# Tuning an antibody Fv against a barstar domain, step by step

The target was a barstar (barnase inhibitor) domain-containing protein: MKNKIHYILKQNIDEILSSEDFVILFDGKKIRNKNELFSFLEETMDLPDSDNWSSLIDWLTDLSWLKADKYAFVFDNYNSFLADDFVSKELFLEILKEDVLPWWENDAKKYVVGGVAKSFQVYIIKND

The starting binder was an antibody Fv: VH: EVQLVQSGAEVKKPGASVKVSCKASGYTKTHYDMHWVRQAPGQGLEWIGYIFPVDGHTTYARKFQGRVTMTADTSTSTVYMELSSLRSEDTAVYYCARSKPGRHSGFDYWGQGTLVTVSS VL: DVQVTQSPSSLSASVGDRVTITCRSSQSLLRSFGINVLSWYLHKPGKAPQLLIYEASTRASGVPDRFSGSGSGTDFTLTISSLQPEDFATYYCQQRLSDPITFGQGTKVEIK

This is the structural model for those sequences.
């Protein structure tokens, strides 16, 4: 499966995810702006730092401090996600689409010899 | 095509400030970092810092903390670097350079350079 | 701060020669997946620097295949397999492991 942003129905999520996925569930009702997003990611992913976009991209293309090999970002209540910060909402989705997902699909694979590259997927639950 | 076009050469006296511009074109939506790098006569390349133009976040090398300010005007796709309290050792060619954010990429496009001369 | 040191500071070579430049880092530059955060640049008088190699061994777009990078950890090498007249320049390595980003002092390649 290509790494991309998938739009799914909520009832289908359990069929897509496995017990091996490190799942980050973004409740859009709880994350209204950039600072709340960074705090959320720091708490759920143990980011070494989380106060700017450049560092965030660096960490999301590394993940070496985490043990899991499969990662899933799942967005519930997406219409509410970053609703107070449209610039950050557009930027975060662009970062996932253009930096993070392509890195794990294409670029990281170039350097893995005989090992397992980490996988990364994004799911947006429709009818938020 | 990607281009970074810098403002022209400057001659300044010690204690003054200089503001160099870097206008980007050929890429329209970006989450790219803009770095500033200088080269004094007979010396190597020295990193000054970067700005992320989308939100204005900056990081400066400790050597320049307190004397450098980087700003961005996203409406004109232009980044500025201002260096204050100039000394003769600040005489250098100043470059802007683009990179993808993160540690994996290099500086893939550079401006043509701006000579700043500080003389009494 | 992470420092990178190049060797030699300068060299003279003839067209067609194989040229080797080394870069040594004060700390390991190795990150996830065996990726070393080291880049190489070419800088000609009167021109902006040009990216040659990133991630220690990945050639940038449009860079001729006579340029290659190798090494891991603290020791890295830029090789020019057959020196051409346009390769007369100063070469810099750069680390991006941590801020401040630092460059080697440069290696000037002069044609005999």
């Amino acid at each position: 499966m290509k790494n991309k942003i998938h739009y799914i129905l909520k009832q289908n999520i359990d069929e897509i995810l496995s017990s091996e996925d490190f799942v980050i569930l973004f409740d859009g009702k709880k994350i209204r702006n950039k600072n709340e997003l960074f705090s959320f990611l720091e708490e759920t992913m143990d980011l070494p730092d989380s106060d700017n976009w450049s560092s965030l991209i660096d960490w999301l293309t590394d993940l070496s401090w985490l043990k899991a090999d499969k990662y899933a970002f799942v967005f519930d209540n997406y219409n509410s996600f970053l609703a107070d910060d449209f610039v950050s909402k557009e930027l975060f989705l662009e970062i996932l689409k253009e930096d993070v997902l392509p890195w794990w699909e294409n670029d990281a694979k170039k350097y893995v010899v005989g090992g397992v590259a980490k996988s990364f997927q994004v799911y947006i639950i429709k009818n938020d | 095509e990607v281009q970074l076009v810098q403002s022209g050469a400057e001659v300044k006296k010690p204690g003054a400030s200089v503001k160099v511009s870097c206008k980007a074109s050929g890429y329209t939506k970006t989450h790219y970092d803009m770095h500033w790098v200088r080269q004094a006569p007979g010396q190597g390349l020295e990193w000054i810092g970067y700005i992320f133009p989308v939100d204005g976040h900056t990081t400066y090398a400790r050597k320049f903390q307190g004397r450098v300010t980087m700003t961005a005007d996203t409406s004109t796709s232009t980044v500025y670097m201002e260096l204050s309290s100039l000394r003769s050792e600040d005489t250098a060619v100043y470059y802007c350079a683009r990179s993808k954010p993160g540690r994996h990429s290099g500086f893939d496009y550079w401006g043509q350079g701006t000579l700043v001369t500080v003389s009494s | 701060d992470v420092q990178v040191t190049q060797s030699p500071s300068s060299l003279s070579a003839s067209v067609g020669d194989r040229v080797t430049i080394t870069c040594r880092s004060s700390q390991s530059l190795l990150r996830s997946f065996g990726i070393n955060v080291l880049s190489w640049y070419l800088h000609k008088p009167g021109k902006a620097p040009q990216l040659l190699i990133y991630e220690a061994s990945t050639r940038a777009s449009g860079v001729p295949d006579r340029f290659s990078g190798s090494g891991s950890g603290t020791d890295f090498t830029l090789t020019i397999s057959s020196l051409q007249p346009e390769d007369f320049a100063t070469y810099y390595c750069q680390q991006r492991l941590s801020d401040p980003i630092t460059f080697g002092q440069g290696t000037k390649v002069e044609i005999k």

The site was largely helical, mixing acidic residues (Asp58, Asp62, Glu94, Asp99) with hydrophobic ones (Trp53, Ile57, Leu91, Ile95, Trp103). Binder residues are labelled VH or VL, and unlabelled residues belong to the target. Numbering is sequential along each chain.

Every structure and binding outcome here came from computation rather than experiment. Each step was compared with the parent sequence, meaning the best design up to that point.

## 1. VH Lys29Tyr + VH Gly102Pro + VH Arg103Gly + VL Arg31Tyr

For these replacements, predicted binding was greatly weakened relative to the parent sequence. VH Arg103 had formed a salt bridge with Asp58, and VL Arg31 with both Asp58 and Asp62. The variant could not be placed reliably on the target, so its contacts were unknown. Removing two positive charges from an acidic patch was a plausible cause.

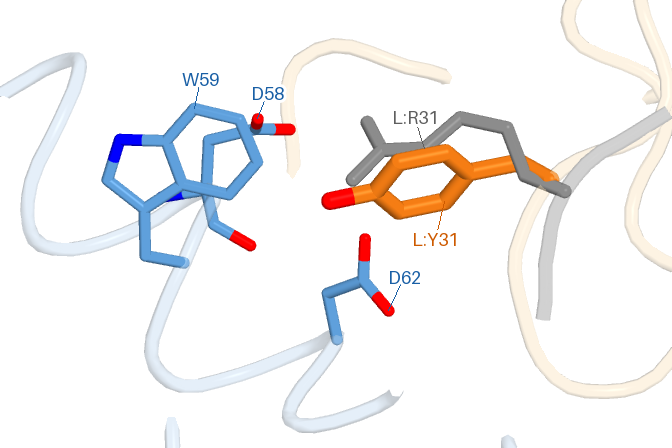
VL Arg31Tyr is overlaid on the earlier pose near Asp58, Trp59 and Asp62, with the old side chain gray, the new one orange and target residues blue. In every panel, a dashed line is a polar contact in that particular model; the text counts only contacts that most of the models share.

## 2. VH His31Ser + VL Ser32Tyr

Predicted binding, given this pair, dropped sharply. VH His31 had rested against Leu91, Glu94 and Ile95 and hydrogen-bonded to Glu94 and Asp99, while VL Ser32 had bonded to Asp62. No dependable complex emerged. Serine may have been too short to stand in for histidine, or tyrosine too bulky for its position.

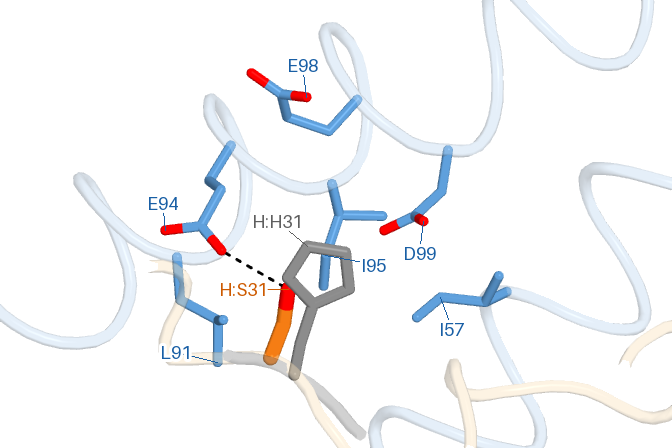
VH His31Ser is shown with Leu91, Glu94, Ile95 and Asp99.

## 3. VH Asp33Lys + VH Pro101Val + VL Ser32Lys + VL Phe33Leu

In the model, this set appeared to leave the binder far worse at binding. VH Asp33 had hydrogen-bonded to Ser54, VH Pro101 had lain against Ser54 and Ile57, and VL Phe33 had touched a patch including Trp104, Val112 and Lys118. The new arrangement was uncertain, and the charge reversal beside Ser54 was only one of several suspects.

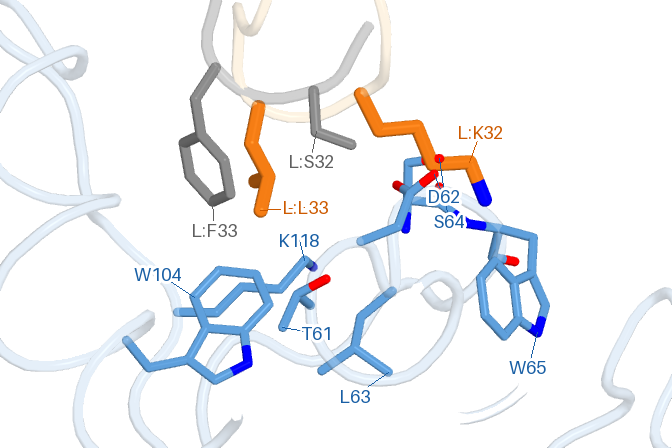
VL Phe33Leu and VL Ser32Lys are overlaid on the earlier pose near Asp62, Trp104 and Lys118.

## 4. VH His31Lys + VH His57Gln

What this pair produced was much weaker predicted binding. It removed the VH His31 ring from beside Leu91 and Ile95 and the VH His57 ring from Asn52, leaving no trustworthy pose. Lysine might seem suited to nearby Glu94 and Asp99, but a flexible charged chain cannot copy a flat ring's packing. Either replacement could have been responsible.

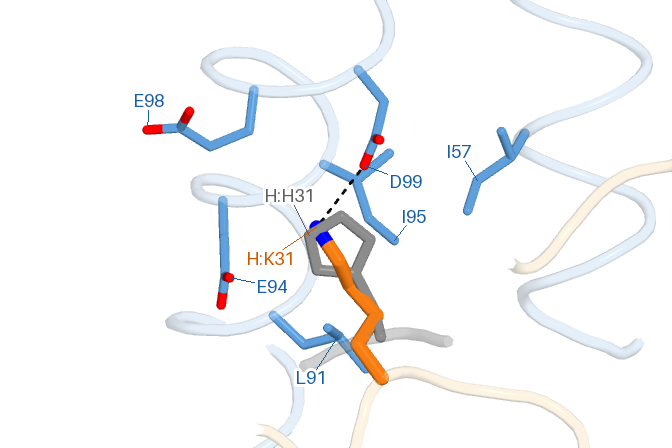
VH His31Lys is shown with Leu91, Glu94, Ile95 and Asp99.

## 5. VH His57Tyr + VL Ser32Gly

This variant's computed binding was stronger than that of the parent sequence, and both replacements were carried forward. VH Tyr57 lay against Asn52 as histidine had. VL Gly32 gave up the hydrogen bond to Asp62 and only grazed Ser64. Elsewhere, the VH Gly102 backbone gained a hydrogen bond to Ser54, while VL Thr58 lost one to Tyr111. A larger ring or a more pliable loop may have improved the fit, but their effects were not separated.

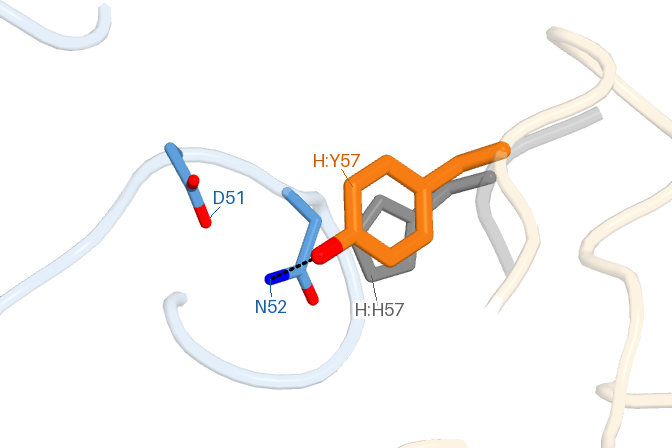
VH His57Tyr is shown beside Asp51 and Asn52.

## 6. VH Ser105Arg

Introducing this replacement kept predicted affinity about level, and it was not retained. The serine had made no lasting contact, whereas arginine reached Asp107 to form a salt bridge. VL Thr58 regained its bond to Tyr111, but VH His31 lost Leu91, and VH Pro101 and VH Gly102 lost Ser54. The gains and losses may have cancelled.

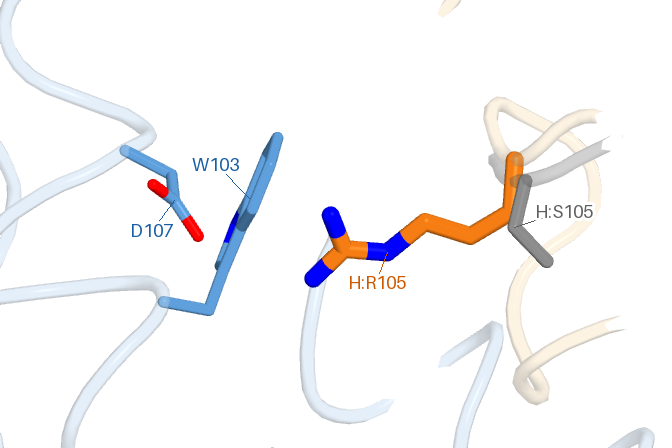
VH Ser105Arg is shown with Trp103 and Asp107.

## 7. VH Lys29Asp + VH His31Arg + VH Asp55Asn + VL Arg31Ser

The prediction for this set was greatly weakened binding relative to the parent sequence. VH Asp55 had paired with Lys34, and VL Arg31 with Asp58 and Asp62, forming salt bridges that neutral side chains cannot make. The set also removed the VH His31 ring and put an acid at a position that had bordered Glu94. Without a reliable structure, each remained a possible cause.

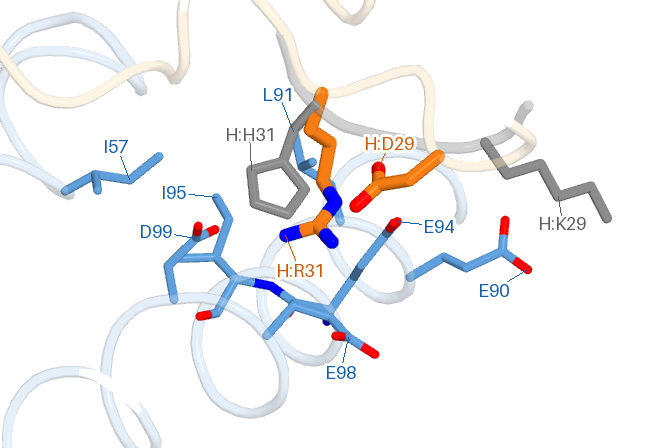
VH His31Arg and VH Lys29Asp are overlaid on the earlier pose near Leu91, Glu94, Glu98 and Asp99.

## 8. VH His31Arg + VH Tyr57Ile + VL Arg31Asn + VL Phe33Asn

Modelled binding, given these replacements, fell steeply. Three rings disappeared: VH His31 from around Ile95, VH Tyr57 from Asn52, and VL Phe33 from Asp62, Trp103, Trp104 and Tyr111. The charge of VL Arg31 went too. No convincing pose was found, perhaps because so much packing and charge pairing was removed at once.

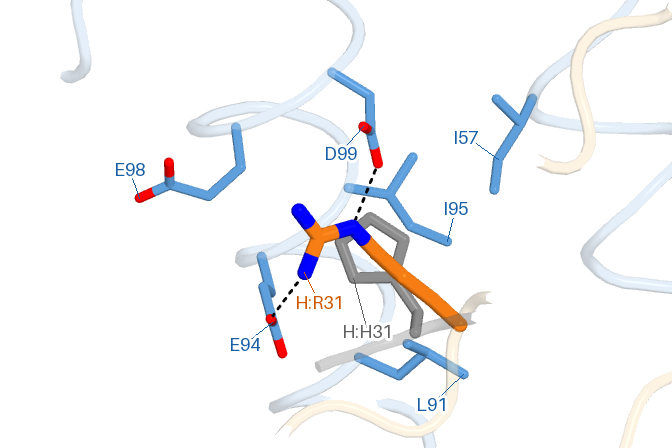
VH His31Arg is shown with Leu91, Glu94, Ile95 and Asp99.

## 9. VH Lys29Arg + VH Asp33Glu + VH Gly102Pro + VL Leu30Val

In the model, this set appeared to leave the binder better at binding, and all four replacements entered the parent sequence. VH Glu33 preserved the hydrogen bond to Ser54, VH Arg29 only brushed Glu94 and Glu98, and VL Val30, like the leucine, had no stable contact. VH Pro102 traded glycine's backbone bond to Ser54 for packing against Asp58.

Among other shifts, VH Asp55 gained contact with Trp53 and VL Phe33 with Ser64 and Lys118, while VL Arg31 lost its bridge to Asp58. Three replacements conserved their chemistry, and proline may have stiffened CDR-H3 usefully, though none was tested alone.

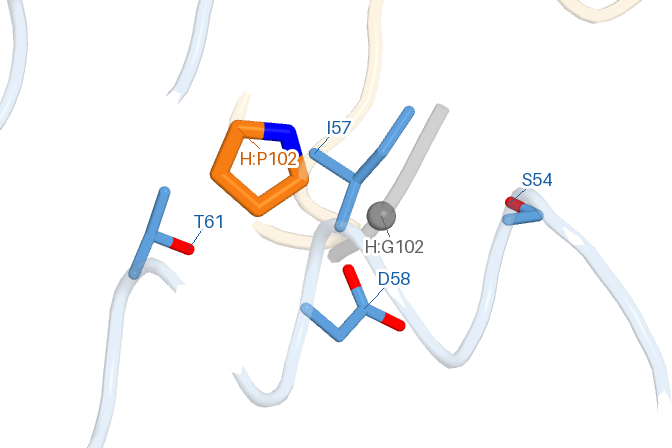
VH Gly102Pro is shown with Ser54, Ile57, Asp58 and Thr61.

## 10. VH His31Asn + VH Asp55Ile + VH His104Trp + VL Glu55Met

What these replacements produced was far weaker computed binding. VH Asp55 had bridged to Lys34 and VL Glu55 had hydrogen-bonded to Tyr111, roles poorly suited to their nonpolar successors. VH His31 had bonded to Asp99, and VH His104 had leaned on Trp103, where tryptophan may have been too large. The variant's placement was too uncertain to distinguish these explanations.

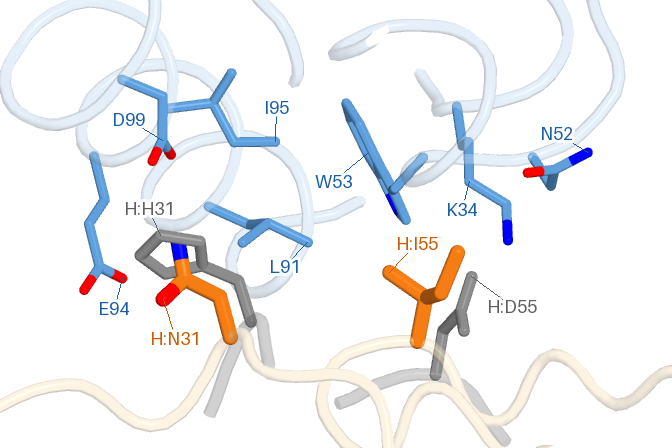
VH His31Asn and VH Asp55Ile are overlaid on the earlier pose near Lys34, Trp53, Glu94 and Asp99.

## 11. VH Arg29Tyr + VH Tyr57His + VH Arg103Gly + VL Arg31Tyr

This variant's predicted binding was much weaker than that of the parent sequence. VH Arg103 had held Asp58 through packing, a salt bridge and a backbone hydrogen bond, while VL Arg31 had rested on Trp59. No credible complex was obtained. Step 1 had introduced the same VH Tyr29, VH Gly103 and VL Tyr31, suggesting that the trouble lay within that trio.

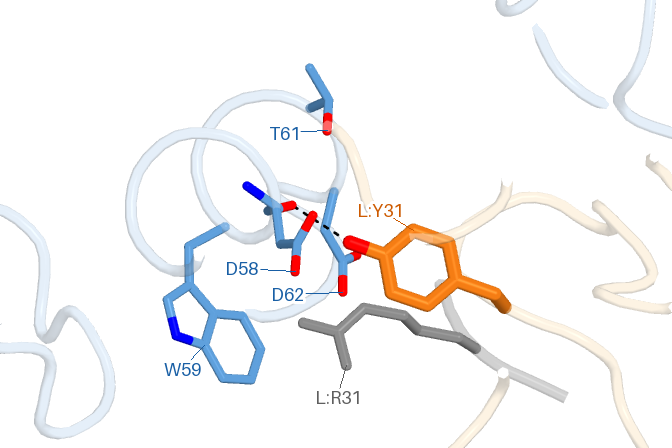
VL Arg31Tyr is shown with Asp58, Trp59, Thr61 and Asp62.

## 12. VL Phe33Glu

Introducing glutamate here left expected affinity about the same, so the parent sequence stood. Phenylalanine had pressed against Ser64 and Lys118, whereas glutamate only skimmed them and Tyr111, forming no salt bridge with the lysine. VL Arg31 gained a hydrogen bond to the Asp58 backbone. The ring therefore seemed dispensable in this background.

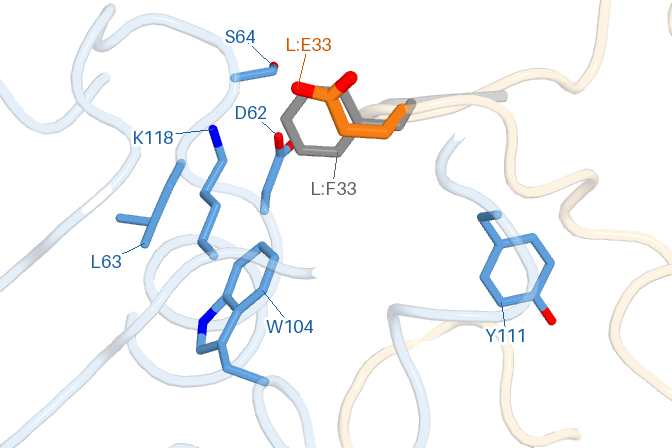
VL Phe33Glu is shown with Ser64, Tyr111 and Lys118.

## 13. VH Pro101Leu

For this replacement, predicted binding was essentially unchanged, and proline stayed. Leucine kept the contact with Ile57 and added Ser54. VH Pro102 shifted from Asp58 to Trp103, and VH Arg103 exchanged its Asp58 salt bridge for a hydrogen bond to Ser54. The larger side chain apparently rearranged contacts without net benefit.

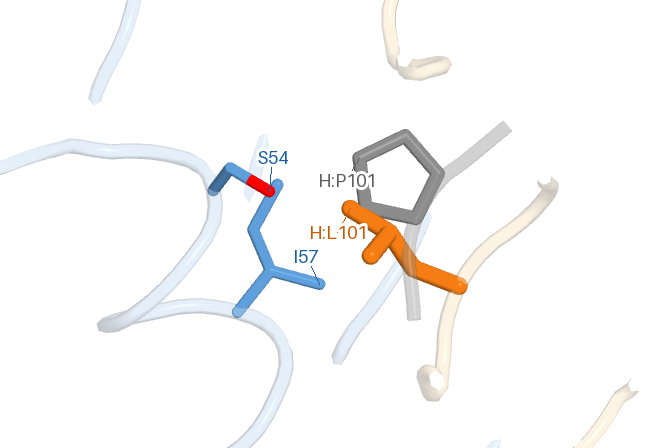
VH Pro101Leu is shown beside Ser54 and Ile57.

## 14. VH Pro102Ile

Computed binding, given this replacement, stayed roughly level, and the parent sequence was kept. Isoleucine met Trp103, whereas proline had met Asp58. VH Pro101 gained a backbone hydrogen bond with Asp58, but VH Arg103 lost its salt bridge and VL Ile35 lost Trp103. Either nonpolar residue seemed acceptable, which argued against a strict need for proline's rigidity.

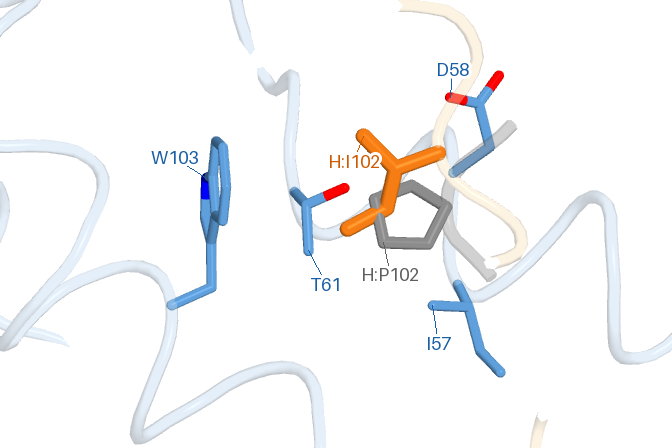
VH Pro102Ile is shown with Ile57, Asp58, Thr61 and Trp103.

## 15. VL Phe33His

In the model, histidine appeared to leave the binder no better or worse, and it was not adopted. It retained contact with Ser64, lost Lys118 and hydrogen-bonded to the Asp62 backbone, while VH Tyr57 gained a bond to Asn52. As in step 12, a polar side chain seemed to serve about as well as phenylalanine.

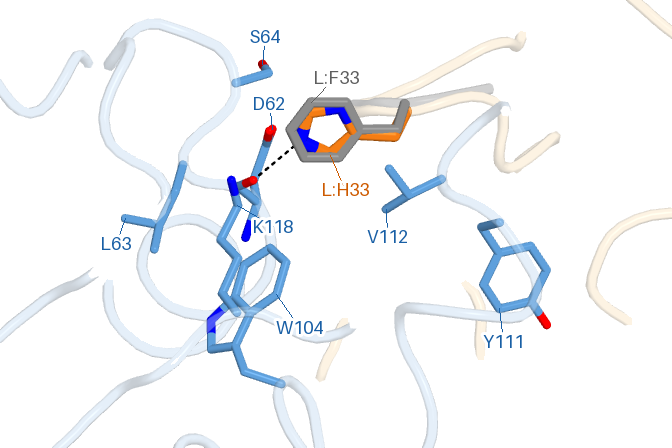
VL Phe33His is shown with Asp62, Ser64 and Lys118.

## 16. VH Lys100Leu

What this replacement produced was tighter predicted binding, and it was kept. Lysine had only grazed Asp99, and leucine made no persistent target contact. Elsewhere, VH Phe52 gained packing against Ser54 and Ile57, VH Pro102 moved from Asp58 to Trp103, VH Arg103 lost its salt bridge and VL Ile35 lost Trp103. Leucine may have acted indirectly by reshaping CDR-H3. Similar shifts had brought no gain in steps 13 and 14, however, so the contacts did not fully explain the result.

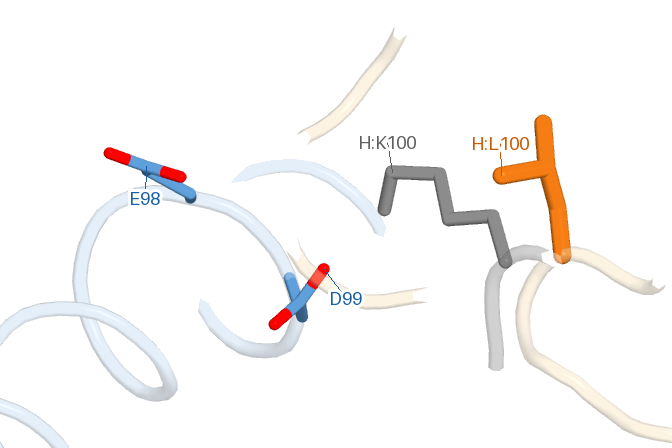
VH Lys100Leu is shown with Glu98 and Asp99.

## The resulting design and what the target favored

The best design came from step 16 and was predicted to bind far better than the start: VH: EVQLVQSGAEVKKPGASVKVSCKASGYTRTHYEMHWVRQAPGQGLEWIGYIFPVDGYTTYARKFQGRVTMTADTSTSTVYMELSSLRSEDTAVYYCARSLPPRHSGFDYWGQGTLVTVSS VL: DVQVTQSPSSLSASVGDRVTITCRSSQSLVRGFGINVLSWYLHKPGKAPQLLIYEASTRASGVPDRFSGSGSGTDFTLTISSLQPEDFATYYCQQRLSDPITFGQGTKVEIK

It carried VH Lys29Arg + VH Asp33Glu + VH His57Tyr + VH Lys100Leu + VH Gly102Pro + VL Leu30Val + VL Ser32Gly.

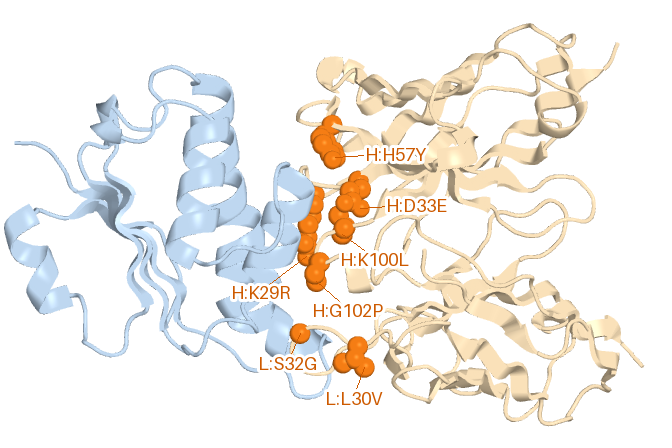
The whole final complex is shown with the target pale blue, the binder pale orange and side chains that differ from the start as orange spheres.

The predictions favored complementary charges, with VH Arg103 against Asp58, VL Arg31 bridging Asp58 and Asp62, and VH Asp55 paired with Lys34. They also favored histidine at VH 31, packing against Leu91 and Ile95 while bonding to Glu94 and Asp99, an acid at VH 33 for Ser54, and a ring at VH 57 for Asn52.

Further packing came from VH Phe52 and VH Pro101 around Ile57, VH Val54 on Leu91, VH Pro102 and VH His104 on Trp103, and VL Ile35 on Val112. Leucine was preferred to lysine at VH 100, the only gain traced to a single replacement. VH 101 and VH 102 each accepted a larger nonpolar residue, and VL 33 accepted polar ones.

The predictions disfavored every variant that replaced VH His31, VH Asp55, VH Arg103 or VL Arg31, or reversed the charge at VH 33. Those changes always came with others, so their individual costs remained unknown, but the safer course in the model was to preserve that chemistry and vary the residues around it.